# Fitting a nanobody to chemosensory protein CSP2

The surface we were looking at lay on chemosensory protein CSP2, from moths of the Olethreutinae. The nanobody came to cover parts of several helices, a short loop and the tail of the chain.

Here was the target: MRLLILLSLGLFAGTMAGDIEDMFKVDPEPLLKDQDKWKVLFECLMDRAPCGEYQIVRDTLPKVLASKCEQCTPEQKEKLDNVVKAYLDKYPKDYAEIMNKYFPKPE

And here was the starting nanobody: EVQLLESGGGLVQPGGSLRLSCAASGFNFDFYEMSWVRQAPGKGPEWVSGISAVFGSTYYADSVKGRFTISRDNSKNTLYLQMNSLRAEDTAVYYCARGGRDDLELAMDRDYRGQGTLVTVSS

The predicted pose of the binder on its target:
Amino acid sequence: MRLLILLSLGLFAGTMAGDIEDMFKVDPEPLLKDQDKWKVLFECLMDRAPCGEYQIVRDTLPKVLASKCEQCTPEQKEKLDNVVKAYLDKYPKDYAEIMNKYFPKPE
Amino acid sequence: EVQLLESGGGLVQPGGSLRLSCAASGFNFDFYEMSWVRQAPGKGPEWVSGISAVFGSTYYADSVKGRFTISRDNSKNTLYLQMNSLRAEDTAVYYCARGGRDDLELAMDRDYRGQGTLVTVSS
């Protein structure tokens, strides 16, 4: 059990850096402008539909949120902060559902 | 509904310090970027500082950088502003607002800010 956790952390650290870069290749602009594209990603993140082209987001974003972006570069943190702000502004209810599912609770 | 209640304002001499608090309720505080905005008498609103929801990144207006420190305690649903080296030009009503710098014209909507707390910096 502890060995699997240590191996996962090692692989996670190396894999997560590359996965974060790949996740940021997904352009947020079409998602902000096209509600149908947003719904595809949203339903994928909620585990209600296949992810298709958004699989890298489904695989990476929960890890980033759970770790509070601890393995992000400062540039990646800033980009994600800006993207988070844009999605909160455009899709506030969906944003809240995603955060409730994936963001660690303080209690 | 969003409820924000600022406190900690008062009269202070130049060079002094104050700590403002903002108690939040009616929404999931952890999920939202929070800001302090101030409005001096006869002037428009000025964004002072913000703190991101997810990663706790902090941002400051140039006029307060190095003197003010924003923080949040998500376990208490509370936003803070530590104000040091206060100057006469810091005199204003300080508002806690849900949202960031780019949202501040919308965040000055009464639905997304508190009633304010007055800070007066005077001899």

Every structure, and every verdict on whether binding grew, shrank or held, came from computation rather than measurement. Residues were numbered sequentially along each chain, and each substitution was made on the best design so far. At the outset, the nanobody could not be placed reliably on the target.

## 1. Tyr59Arg

Tyr59Arg, in CDR2, was predicted to leave the stability of the complex about the same. Neither the aromatic ring nor the positive charge gave a dependable pose, so we had no contacts to compare. Tyrosine stayed.

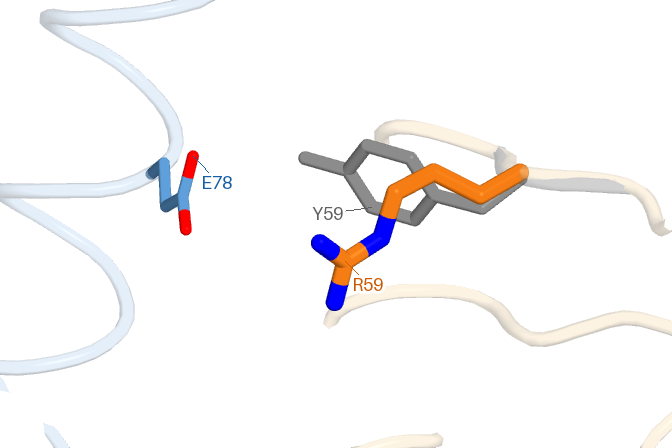
Tyr59Arg near target Glu78, with the old binder laid onto the new pose, the old side chain gray, the new one orange and the target blue. Here and below, any dashes link polar atoms that lie close in one sampled model; the text follows the consensus of the predictions, so the two can differ.

## 2. Tyr32Asp

In CDR1, Tyr32Asp made no real difference to predicted stability. A large ring became a short acid, but the binder's placement remained uncertain, and the substitution was dropped.

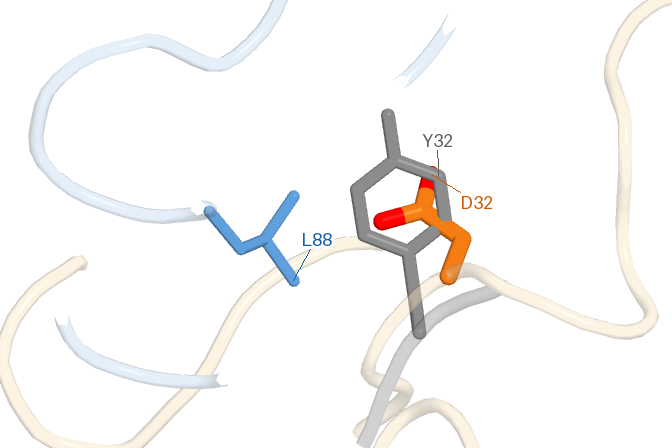
Tyr32Asp beside target Leu88.

## 3. Asp102Gly

Asp102Gly, in CDR3, was predicted neither to stabilize nor to destabilize the complex. Glycine removed a charge and allowed more backbone freedom, yet no clear pose emerged. The starting sequence remained the best design so far.

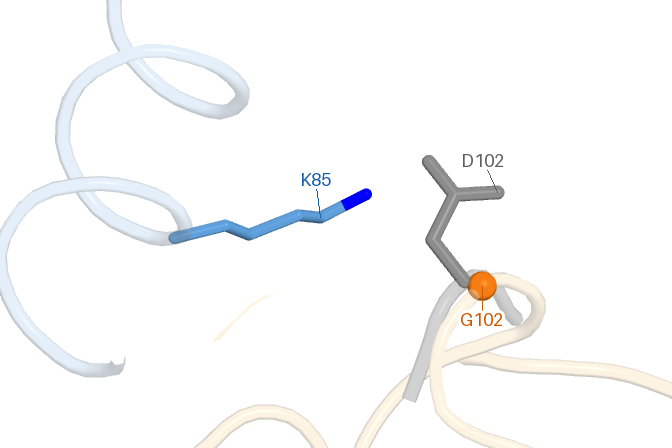
Asp102Gly beside target Lys85.

## 4. Asn28Arg

Asn28Arg, in CDR1, was predicted to stabilize the complex. With asparagine there had been no trustworthy pose; now there was one, in which arginine hydrogen-bonded to target Asn100. The longer side chain may have reached a partner that asparagine could not. This substitution was carried forward.

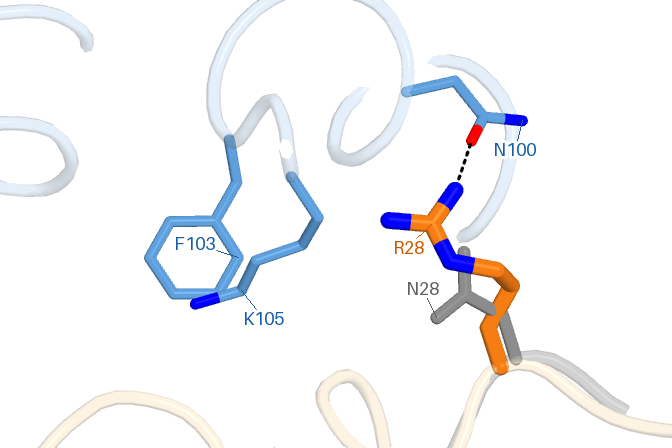
Asn28Arg with target Asn100, Phe103 and Lys105.

## 5. Phe31Asn

Further along CDR1, Phe31Asn was predicted to destabilize the complex. The phenylalanine had rested against target Ala96, Met99, Asn100 and Phe103, while its backbone hydrogen-bonded to target Tyr95. With asparagine, the pose became unreliable. A small polar amide was probably a poor match for this largely nonpolar patch, and it was not kept.

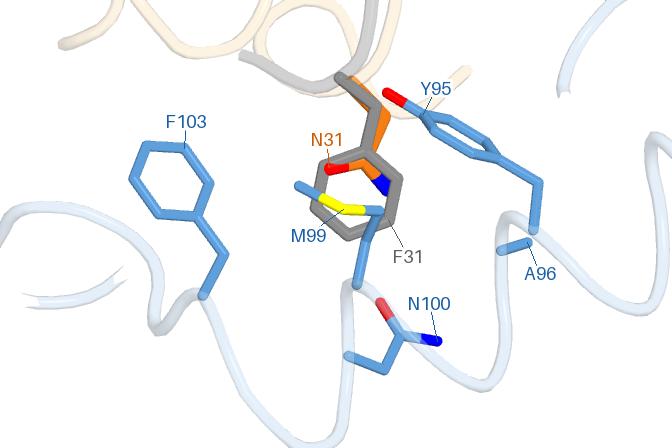
Phe31Asn among target Tyr95, Ala96, Met99, Asn100 and Phe103.

## 6. Asp102Tyr

The prediction for Asp102Tyr, in CDR3, was a less stable complex. Aspartate had only grazed target Lys85, yet with tyrosine the binder had no settled position. So faint a contact hardly explained the loss, although the ring may have been difficult to accommodate. Aspartate remained.

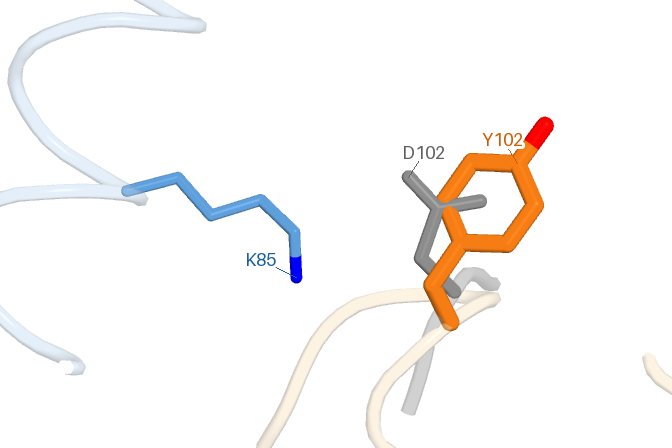
Asp102Tyr near target Lys85, with the variant laid onto the earlier design's pose.

## 7. Phe31Leu

Phe31Leu was predicted to preserve the stability of the complex. Of this CDR1 position's earlier contacts, leucine retained only the packing against target Met99. Set beside the asparagine result, that suggested nonpolar character mattered more here than an aromatic ring. With nothing gained, the best design so far kept phenylalanine.

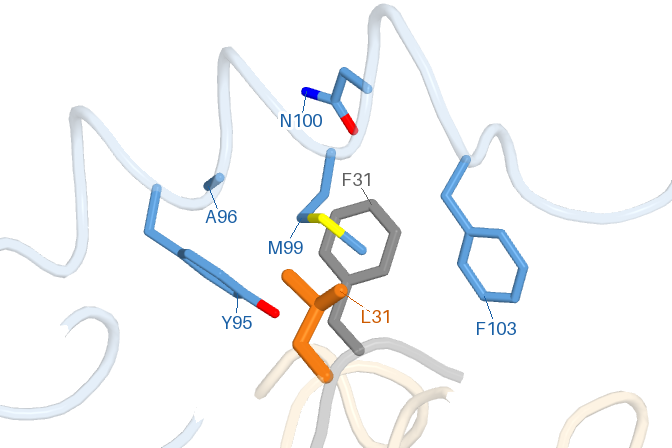
Phe31Leu facing target Tyr95, Ala96, Met99, Asn100 and Phe103.

## 8. Glu33Phe

Next came Glu33Phe in CDR1, which was predicted to destabilize the complex. Glutamate had formed a salt bridge with target Lys85, something an uncharged ring could not do, and the new design lacked a reliable pose. The charge pair had probably helped orient the binder. Glutamate was retained.

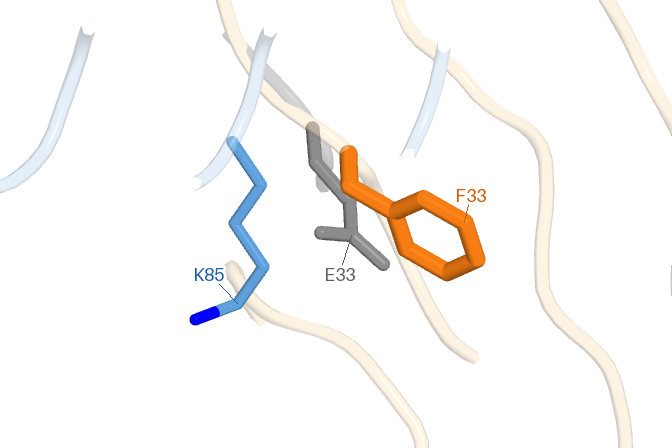
Glu33Phe next to target Lys85.

## 9. Asp103Trp

Asp103Trp, in CDR3, lowered the predicted stability of the complex. The binder's aspartate had sat close to target Asp89, so you might have expected that removing a like charge would help. Instead, the pose became uncertain. The contacts did not explain why, and tryptophan was set aside.

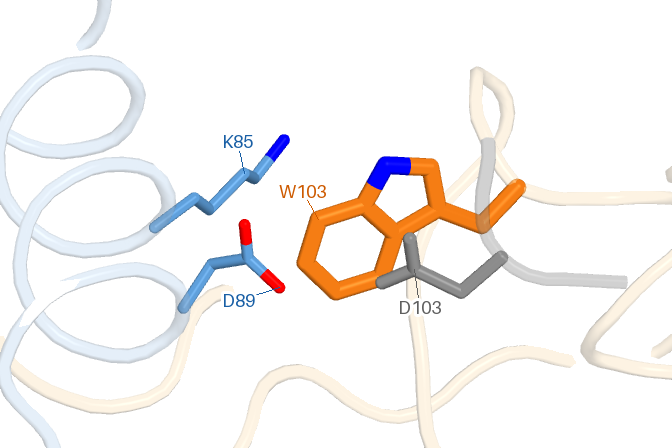
Asp103Trp with target Lys85 and Asp89.

## 10. Asp103Tyr

Asp103Tyr was also predicted to destabilize the complex. Again the charge near target Asp89 was gone, and again the binder could not be placed with confidence. Perhaps this part of CDR3 tolerated large rings poorly, or aspartate supported the loop's shape. The best design so far was unchanged.

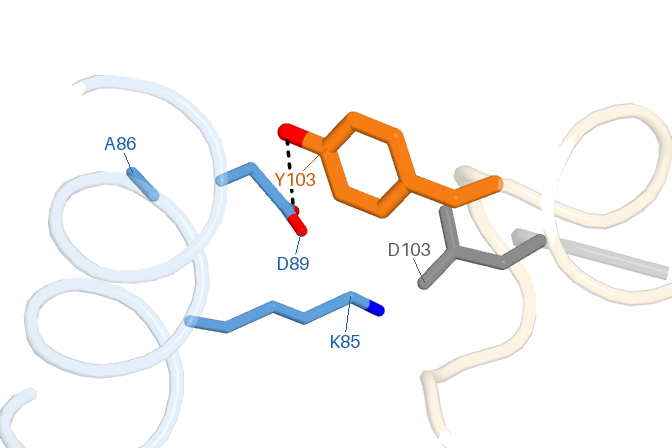
Asp103Tyr with target Lys85, Ala86 and Asp89.

## 11. Phe55Leu

Phe55Leu, in CDR2, was predicted to stabilize the complex greatly. Phenylalanine had lain against target Lys68, Cys69, Lys77, Leu80 and Asp81, and leucine kept these neighbors except for Asp81.

The gains appeared elsewhere: binder Phe31 met target Leu88, binder Val54 met target Leu65, and binder Tyr59 met target Glu78, although the backbone hydrogen bond from binder Phe31 to target Tyr95 disappeared. The smaller side chain may have let the whole binding face settle more snugly. Leucine joined Arg28 in the best design so far.

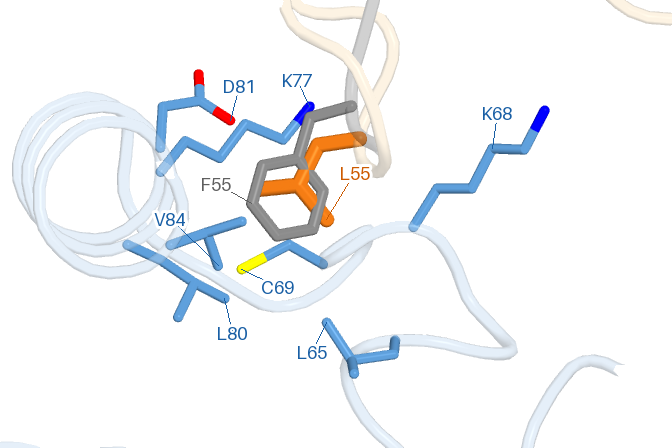
Phe55Leu among target Leu65, Lys68, Cys69, Lys77, Leu80, Asp81 and Val84.

## 12. Phe31Ile

Back in CDR1, Phe31Ile was predicted to stabilize the complex further. Isoleucine gave up the ring's contact with target Leu88, stayed against target Tyr95, Ala96 and Met99, and restored the backbone hydrogen bond to Tyr95.

Meanwhile, binder Arg28 gained hydrogen bonds to the target backbone at Met99, Phe103 and Pro104, and its charge no longer crowded that of target Lys105. Packing was lost between binder Ser52 and target Asp81, and between binder Leu55 and target Cys69. A compact, branched hydrophobic residue seemed to seat CDR1 better, and it was carried forward.

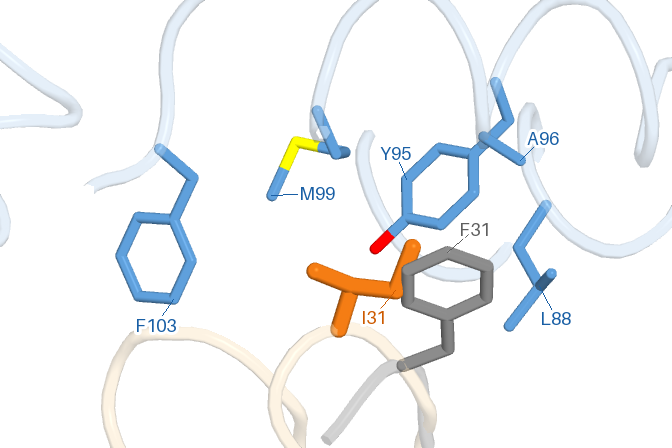
Phe31Ile with target Leu88, Tyr95, Ala96, Met99 and Phe103.

## 13. Leu106Glu

With Leu106Glu, in CDR3, predicted stability held roughly level. Leucine had made no lasting contact with the target. Glutamate brought a negative charge near target Asp89, while the backbone of binder Arg101 gained a hydrogen bond to target Lys85. Those effects may have cancelled, and leucine stayed.

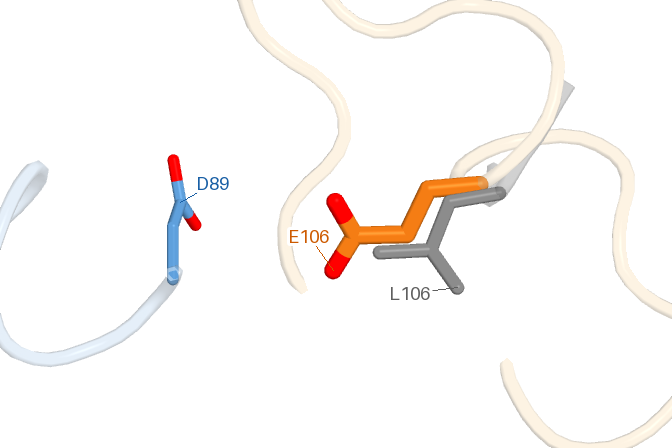
Leu106Glu near target Asp89.

## 14. Val54Glu

Val54Glu, in CDR2, was predicted to destabilize the complex severely. Valine had nestled against target Leu65 and Phe103, whereas glutamate left no dependable pose. The likely cost was pushing a charged group out of water and into nonpolar surroundings. Valine was kept.

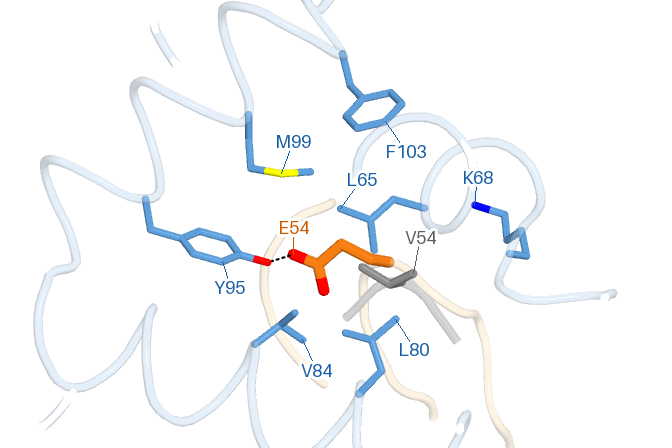
Val54Glu among target Leu65, Lys68, Leu80, Val84, Tyr95, Met99 and Phe103.

## 15. Ile31Thr

A large destabilization was predicted for Ile31Thr, in CDR1. Threonine kept the backbone hydrogen bond to target Tyr95 and the contact with target Met99, but no longer packed against Tyr95 or Ala96. Binder Arg101 also lost its packing against target Lys85.

Threonine shared isoleucine's branching, so its smaller size and polar hydroxyl were the likely trouble. Leucine had managed with similarly sparse packing in an earlier design, which pointed toward polarity. Isoleucine remained.

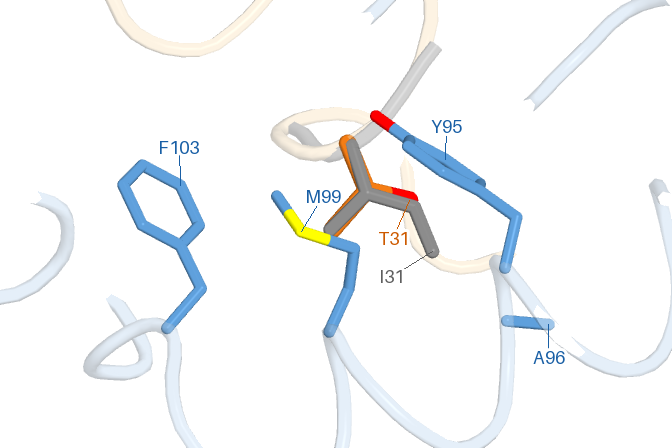
Ile31Thr with target Tyr95, Ala96, Met99 and Phe103.

## 16. Leu55Tyr

In CDR2, Leu55Tyr was predicted to destabilize the complex. In the best design so far, leucine touched target Lys77, Leu80 and Asp81; tyrosine held on only to Lys77. Binder Ser52 regained its packing against target Asp81, but that was not enough. Both aromatic residues tried here fared worse than leucine, suggesting that rings fitted poorly, and tyrosine was discarded.

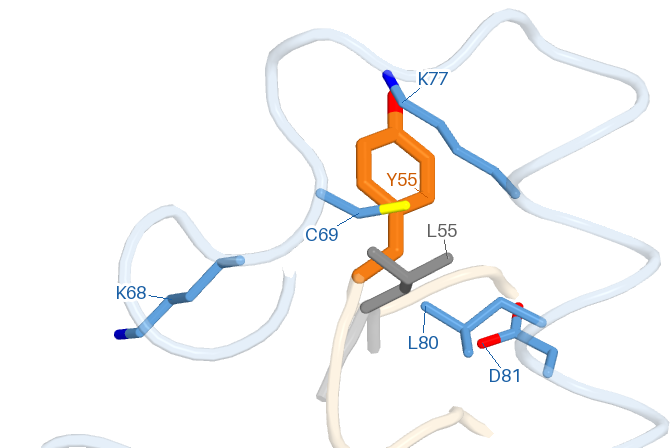
Leu55Tyr with target Lys68, Cys69, Lys77, Leu80 and Asp81.

## What the target asked of a binder

The best design overall was design 12, carrying Asn28Arg/Phe31Ile/Phe55Leu, and its complex was predicted to be far more stable than the starting one.

Its sequence was: EVQLLESGGGLVQPGGSLRLSCAASGFRFDIYEMSWVRQAPGKGPEWVSGISAVLGSTYYADSVKGRFTISRDNSKNTLYLQMNSLRAEDTAVYYCARGGRDDLELAMDRDYRGQGTLVTVSS

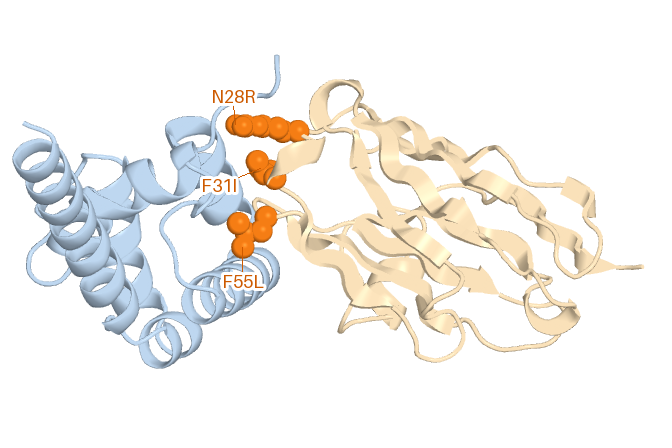
The whole final complex, with the target pale blue, the binder pale orange and the side chains of Asn28Arg/Phe31Ile/Phe55Leu as orange spheres.

So what did the predictions favor? First, they favored compact aliphatic side chains on the binder: Ile31 against target Tyr95, Ala96 and Met99; Val54 against target Leu65 and Phe103; and Leu55 against target Lys77, Leu80 and Asp81.

Around these, they favored matched polar partners. Binder Arg28 reached target Asn100 and the nearby backbone, and binder Glu33 paired with target Lys85. The hydroxyl-bearing binder residues Ser52, Ser57 and Tyr59 hydrogen-bonded to target Asp81 in the final model, although their importance was not tested in that pose.

They disfavored small polar residues at binder position 31, a negative charge at 54, and aromatic rings at 33, 55, 102 and 103. On this surface, a well-fitted side chain appeared to do more for predicted binding than sheer bulk.